The target is a helix-turn-helix protein from Bacillaceae, or possibly one domain of it. Its site combines helical surfaces with nearby loops and mixes acidic side chains with aromatic and aliphatic ones.

Target sequence: MKDVNVILINLDFLKAYLKDKDISQSQFADKVGVTQTTVNRIMNGKRNPGGKFIAGVLRSFNDLSFDEVFYYDKALSTE

The binder is a nanobody, starting from this sequence: QVQLVESGGGLVQPGRSLRLSCAASGYSISSYNMAWYRQAPGKQRELVASISVRGTTLYADSVKGRFTISRDNGKNTVYLQMNSLKPEDTAVYYCNVEPHSYWGQGTQVTVSS

Predicted starting complex, target first:
């Protein structure tokens, strides 16, 4: 049986981007449309981004693309 | 085998410039974010500059306006142009490919009178 693909975050890039734009985690959560707790868990690697988070980032930050912020984790797929 | 080889470091006086190179092999850098980090003695490794797959560049506050990251996908190489060097820039400089951890050996930059 094929493993489910997982979408992960280039955390170093995203954190650097938010610092460059002077955006707090609270402000980021508001813009993306998720709770601050969700952002905190994602930024600390305790939760994978869901579709709402991914769509929210790309909708709210039109200077970012999927392949800059996210990647597919091949460790959870057969390749 | 993925390898990253940094070069271009040296001992220079304050105000001078250096250009670091990071030659990648075993993969194409064109599909990945690339970054430069540095680590001074007794300090944690810190992000210096990053360049995304689309060419978006981000810099640490301490180097903004002085350092420029660039990539040459055709040569599979990433560069860090370091101008107006300060003693505080003294560190071993490493390149890396996000999200992976294929750290090279690093290249020493020393800025001293």
């Amino acid at each position: 049986m094929k493993d489910v693909n997982v979408i992960l975050i280039n955390l170093d890039f995203l954190k650097a981007y938010l610092k460059d734009k002077d955006i707090s985690q609270s402000q980021f959560a508001d813009k993306v449309g998720v709770t601050q707790t969700t952002v905190n868990r994602i930024m600390n690697g305790k939760r994978n981004p869901g579709g709402k988070f991914i769509a929210g980032v790309l909708r709210s930050f039109n200077d970012l693309s999927f392949d800059e912020v996210f990647y597919y984790d091949k460790a959870l797929s057969t390749e | 085998q993925v390898q990253l080889v940094e070069s271009g470091g040296g001992l220079v006086q304050p105000g001078r410039s250096l250009r670091l190179s990071c030659a990648a092999s075993g993969y194409s850098i064109s599909s990945y974010n690339m970054a430069w980090y540095r680590q001074a003695p007794g300090k944690q490794r810190e992000l210096v500059a990053s360049i995304s797959v689309r060419g978006t560049t981000l810099y640490a506050d301490s180097v903004k306006g002085r350092f420029t990251i660039s990539r040459d996908n055709g040569k599979n190489t990433v560069y860090l142009q370091m101008n107006s060097l300060k003693p505080e820039d003294t560190a071993v400089y490493y390149c890396n490919v996000e999200p992976h951890s294929y750290w090279g050996q690093g290249t020493q930059v020393t800025v001293s009178s």

Numbering runs sequentially along each chain and follows no antibody scheme. Every verdict on binding comes from a predicted score for a computed structure, and nothing is measured.

At the start, the binder's CDR2 loop lies against target F13 and E68, its CDR3 loop meets target N10, D12 and Y71, and its framework adds polar contacts. Each design is compared with the parent sequence, meaning the best one so far.

What happens when the binder takes R54→G and T56→I in CDR2, together with E98→Q in CDR3?

Predicted binding is improved, and this design becomes the parent sequence. G54 gives up arginine's contacts with target S65 and E68 but hydrogen-bonds to E68 through its backbone. I56 trades a hydrogen bond to E68 for glancing contacts. Q98 still rests against target N10, while losing glutamate's hydrogen bonds to the backbone of target L11, D12 and F13. Removing a negative charge beside target D12 may help, though the three mutations cannot be judged separately here.

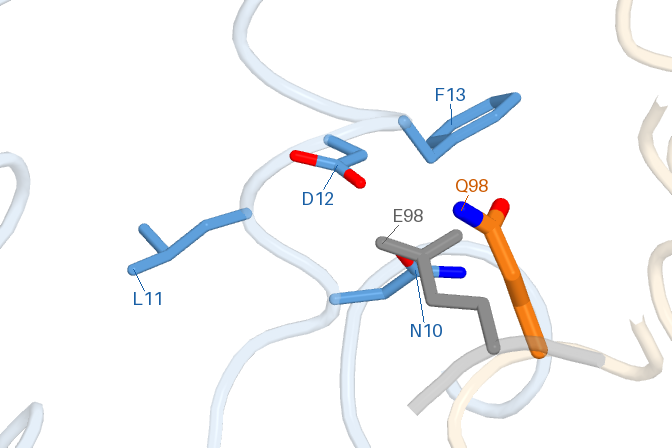
Binder E98→Q, with the old side chain gray, the new one orange, and target N10, L11, D12 and F13 blue. The close-ups each come from a single predicted structure, whose polar contacts are dashed; a bond that most other predictions lack is treated as absent in the text.

What does G54→K do in CDR2?

Predicted binding is essentially unchanged, so glycine stays. Lysine keeps the backbone hydrogen bond to target E68 and also leans against that residue. Despite their opposite charges, no salt bridge appears.

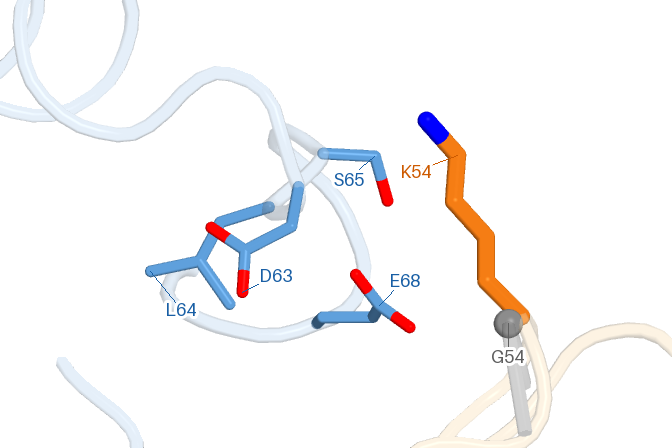
Binder G54→K beside target D63, L64, S65 and E68.

How does V53→I, one position earlier, fare?

It comes out ahead in the prediction and is carried forward. Valine only grazes target E68, whereas isoleucine sits against both D67 and E68 and bonds to E68 through its backbone. Even acidic side chains have carbon stems to pack against, and the extra carbon probably lets the loop settle onto them.

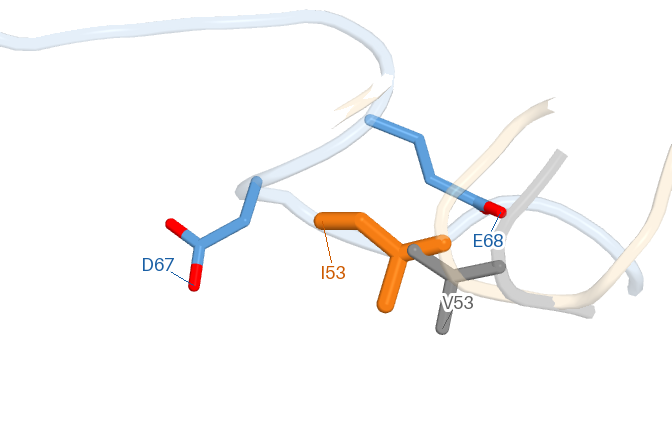
Binder V53→I with target D67 and E68.

What comes of combining I56→R and T57→K in CDR2 with H100→T in CDR3?

The design is far inferior by the score and is set aside. R56 replaces faint contacts with packing against target F13 and Y17 and salt bridges to target D63 and E68. Position 57 has no lasting contact either way. Meanwhile T100 loses histidine's contact with target L76, binder V2 and Y32 also leave L76, and binder S52 leaves F13. These losses may outweigh the new salt bridges.

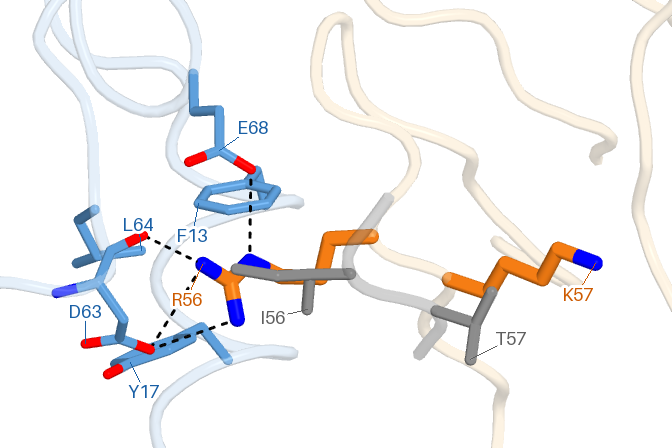
Binder I56→R and T57→K near target F13, Y17, D63, L64 and E68.

And I56→V on its own?

Predicted binding is reduced, so isoleucine remains. In the parent sequence it brushes target Y17, D63 and L64, while the shorter valine brushes only D63. Reach seems to matter here even though the contacts are light.

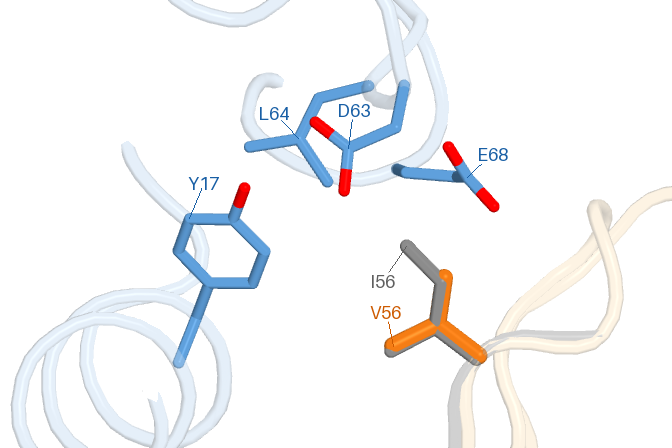
Binder I56→V with target Y17, D63, L64 and E68.

How does S50→H, at the start of CDR2, compare?

It falls behind in the prediction and is dropped. Serine scarcely reaches target F13, and histidine packs against it. The added contact does not explain the result, although a ring may be awkward to accommodate in the space serine occupies.

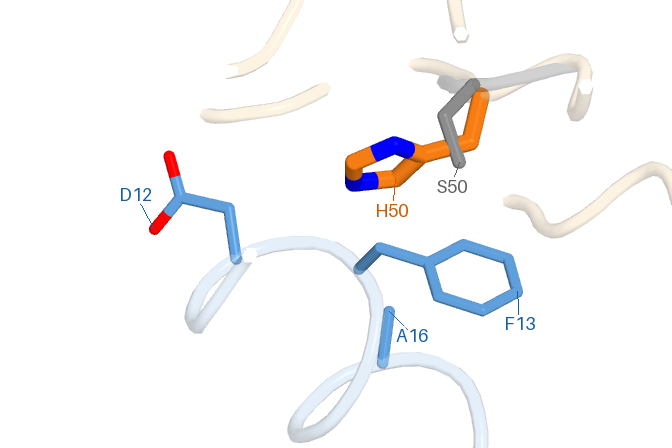
Binder S50→H near target D12, F13 and A16.

What is the effect of I53→H?

By the score, this design is inferior to the parent sequence. Histidine still lies against target D67 and E68, and binder I56 gains contact with target F13, but the backbone hydrogen bond from position 53 to E68 disappears. Valine also lacks that bond, which suggests that isoleucine's shape positions the backbone better than either.

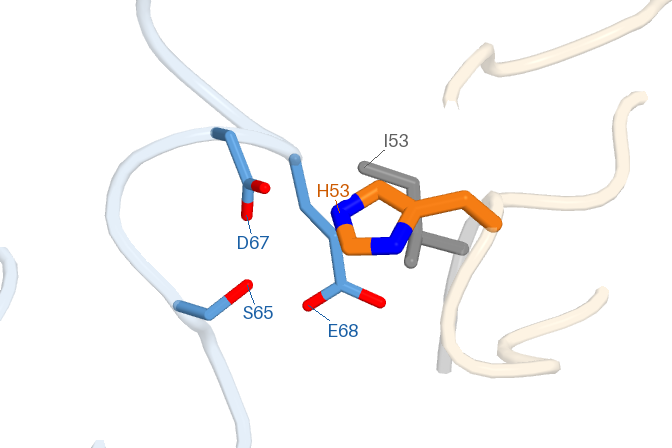
Binder I53→H beside target S65, D67 and E68.

What about Q98→R in CDR3?

This mutation reduces predicted binding, and glutamine is kept. Glutamine rests on target N10, whereas arginine finds no stable partner, even with acidic target D12 in the vicinity. Binder V2, Y32 and V97 all lose contact with target L76, so the longer, charged side chain may disturb the fit beyond its own position.

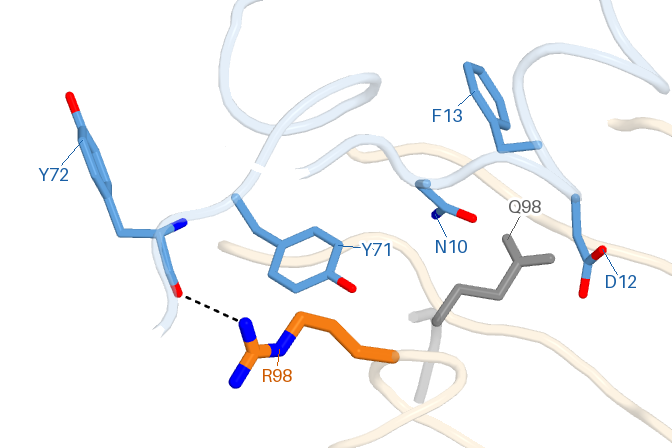
Binder Q98→R with target N10, D12, F13, Y71 and Y72.

What follows from S52→T in CDR2?

The design comes out far behind in the prediction, so serine stays. Both residues touch target F13 and E68 and hydrogen-bond to E68, leaving the drop unexplained by the contacts. One possibility is that threonine's extra methyl group strains a closely fitted spot.

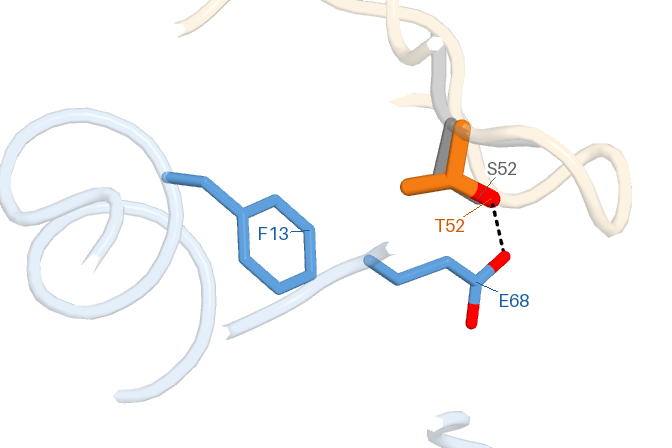
Binder S52→T with target F13 and E68.

How does the binder respond to N33→I in CDR1, plus V97→D and Y102→L in CDR3?

Predicted binding is greatly reduced, and none of these mutations is kept. In the parent sequence, N33 hydrogen-bonds to the backbone of target E68, while V97 and Y102 lie against target L76. The variant cannot be placed reliably on the target, so its contacts are unknown. Isoleucine's side chain cannot make asparagine's bond, and aspartate would put a charge beside a leucine, but any of the three changes could contribute.

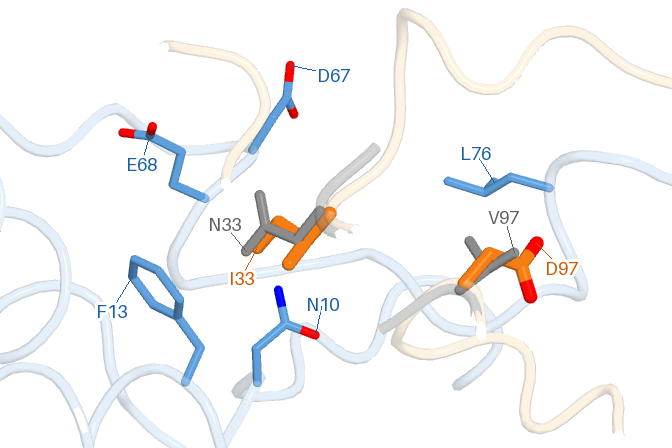
Binder N33→I and V97→D with target N10, F13, D67, E68 and L76.

Where does G54→Q leave the design?

It comes out about level in the prediction, and the parent sequence keeps glycine. Glutamine preserves the backbone bond to target E68, packs against it, and adds hydrogen bonds to E68 and the backbone of target D63. Since glycine, lysine and glutamine fare alike, their shared backbone bond probably matters more than the side chain.

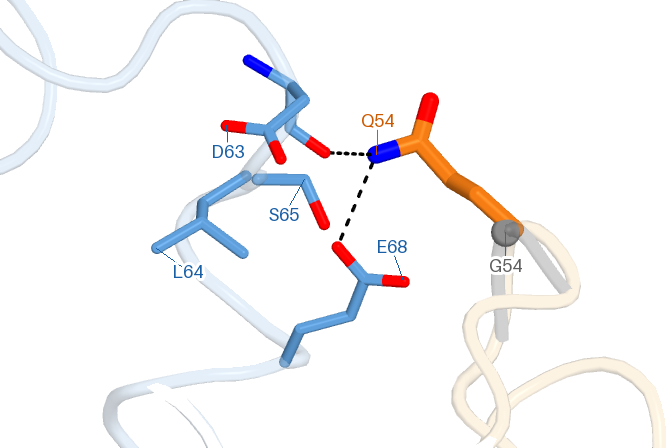
Binder G54→Q near target D63, L64, S65 and E68.

What if CDR2 takes S50→D, S52→D and I56→T together?

The result is far inferior by the score and is discarded. In the parent sequence, S52 hydrogen-bonds to target E68, S50 skims target F13, and I56 skims target Y17, D63 and L64. No trustworthy arrangement emerges for the variant. Repulsion between the new aspartates and this acidic patch is a plausible cause, though it cannot be separated from the change at position 56.

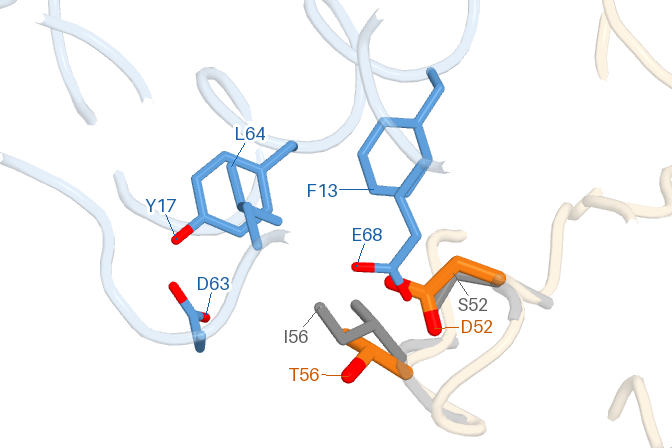
Binder S52→D and I56→T, laid onto the parent sequence's pose, with target F13, Y17, D63, L64 and E68.

What does S101→D do in CDR3?

Predicted binding is greatly improved, and this design becomes the parent sequence. Neither serine nor aspartate holds a steady contact with the target, so direct contacts do not explain the gain. Aspartate might favor a useful shape of CDR3 or act through longer-range electrostatics, but both ideas are conjecture.

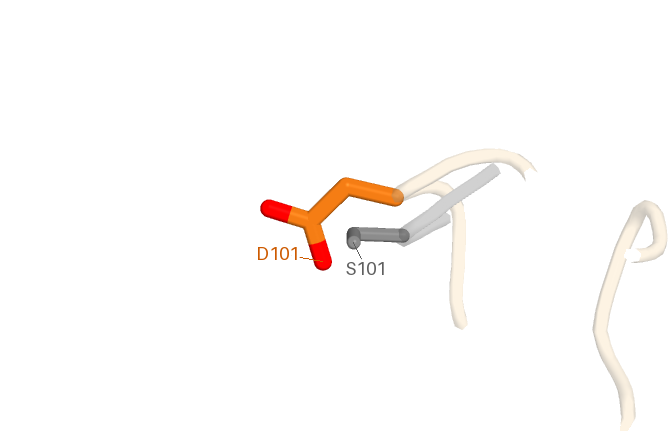
Binder S101→D, with no target residue close enough to be drawn.

How does I56→T fare by itself?

It comes out behind in the prediction, and isoleucine is retained. I56 now rests against target D63, a contact that the smaller, more polar threonine does not maintain. Together with the valine result, this suggests that the position benefits from isoleucine's longer nonpolar reach.

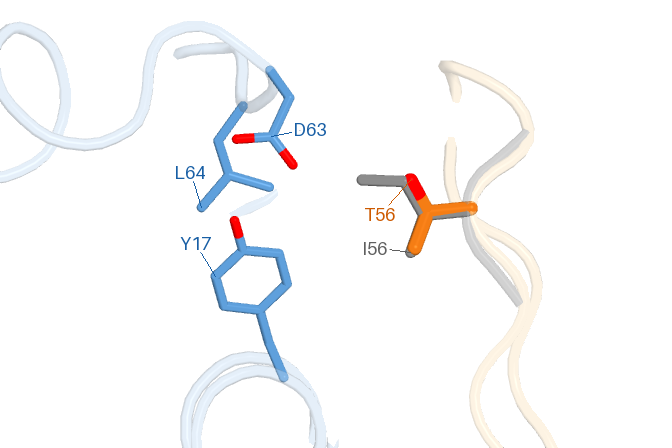
Binder I56→T beside target Y17, D63 and L64.

What happens with L58→F at the end of CDR2?

Predicted binding is sharply reduced, so leucine stays. Both side chains lie on the helical patch formed by target F13, A16, Y17 and D20. Elsewhere, binder Q98 gains a hydrogen bond to target N10 but leaves F13, binder I56 leaves target D63, and binder H100 loses its bond to the backbone of target K74. The bulkier ring may shift the whole binder on the site.

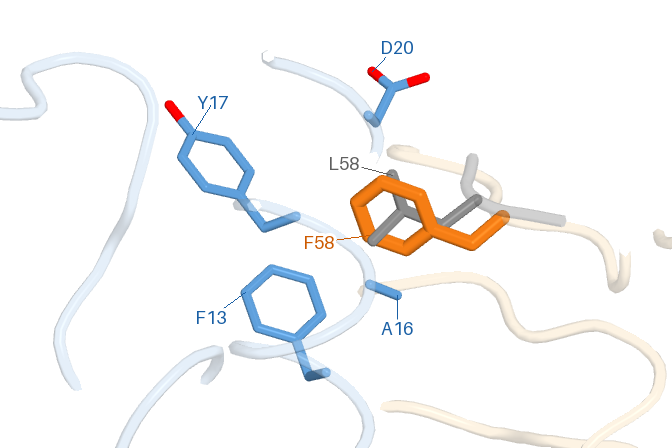
Binder L58→F with target F13, A16, Y17 and D20.

What do S52→R and I53→K in CDR2 do alongside V97→Y in CDR3?

They put the design far behind in the prediction, and the parent sequence stands. There, S52 and I53 hydrogen-bond to target E68, and V97 touches target L76. The variant's placement is too uncertain to read contacts from. Positive charges might seem suited to the acidic patch, but all three replacements are larger, and crowding could override any attraction.

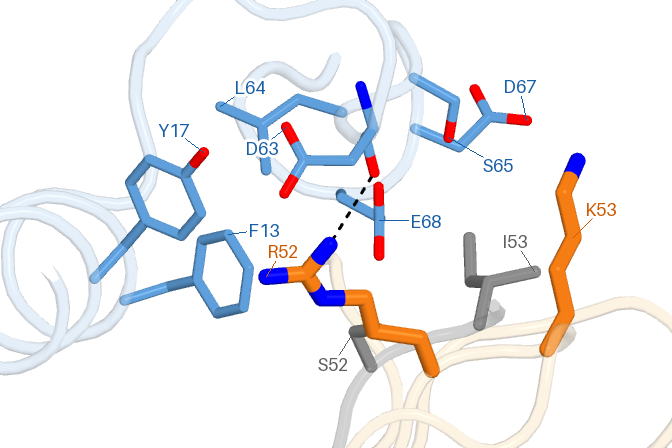
Binder S52→R and I53→K near target F13, Y17, D63, D67 and E68.

How does G26→D in CDR1 turn out?

It is inferior by the score and is not adopted. Glycine lightly touches target T78, while aspartate has no lasting contact. Binder V2 and Y27 also lose target L76, and binder Q98 loses target F13. Glycine permits backbone shapes that other residues resist, so replacing it may displace its neighbors.

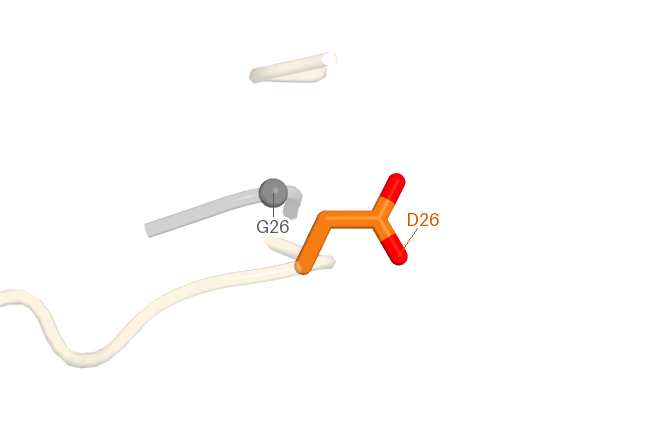
Binder G26→D, with no target residue near enough to be shown.

What results from I56→T in CDR2 with P99→V and H100→S in CDR3?

Predicted binding is much reduced, and the parent sequence is kept. Its I56 touches target D63, its P99 lies against target N10 and Y71, and its H100 contacts target Y71, K74 and L76 while hydrogen-bonding to the backbone of D73 and K74. The variant has no dependable modelled position. I56→T is unfavorable alone, and losing proline's rigidity and histidine's ring may add to the cost.

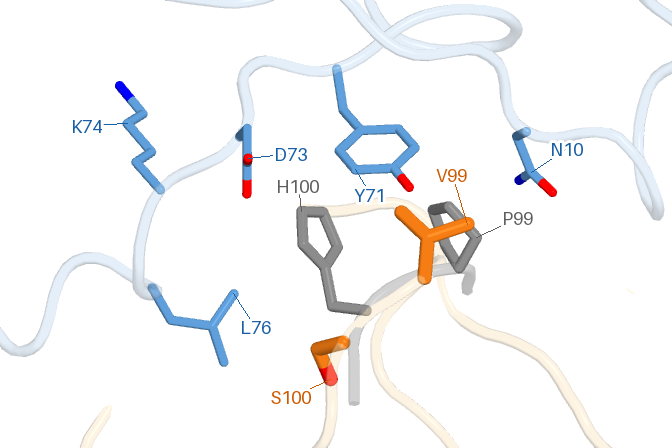
Binder H100→S and P99→V with target N10, Y71, D73, K74 and L76.

Which design is best overall?

It is the one carrying V53→I, R54→G, T56→I, E98→Q and S101→D. It comes out far ahead of the start in the prediction, and its interface is modelled with confidence.

Final sequence: QVQLVESGGGLVQPGRSLRLSCAASGYSISSYNMAWYRQAPGKQRELVASISIGGITLYADSVKGRFTISRDNGKNTVYLQMNSLKPEDTAVYYCNVQPHDYWGQGTQVTVSS

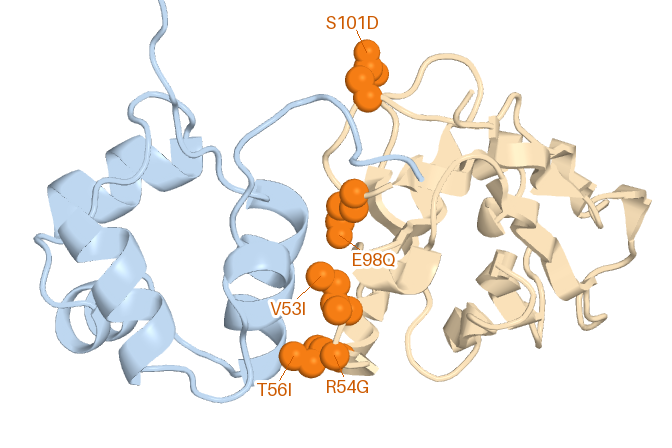
The whole final complex, with the target pale blue, the binder pale orange, and side chains that differ from the start as orange spheres.

What does this target want from a binder?

The predictions favor a closely fitted CDR2 around target F13 and E68. That means small serines at binder positions 50 and 52, isoleucines at 53 and 56, and leucine at 58 against the target helix. Binder S52 and the backbone at 53 and 54 hydrogen-bond to target E68, while binder N33 bonds to its backbone. Position 54 accepts glycine, lysine or glutamine.

Across the site, the favored design surrounds target L76 with binder V2, Y27, Y32, V97, H100 and Y102, mostly nonpolar or aromatic side chains. It places neutral Q98 and rigid P99 by target N10, and has aspartate at binder position 101 despite the lack of direct contact. In the framework, Y37 hydrogen-bonds to target D12 and D61 pairs with target K19.

The predictions disfavor extra bulk at binder positions 50, 52 and 58, shorter side chains at 56, histidine at 53, arginine at 98 and aspartate at 26. Combinations that add several charges of either sign to CDR2 also fare poorly, as do designs that lose contacts with target L76. Overall, they favor preserving the fit at both E68 and L76 of the target over adding contacts at any one spot.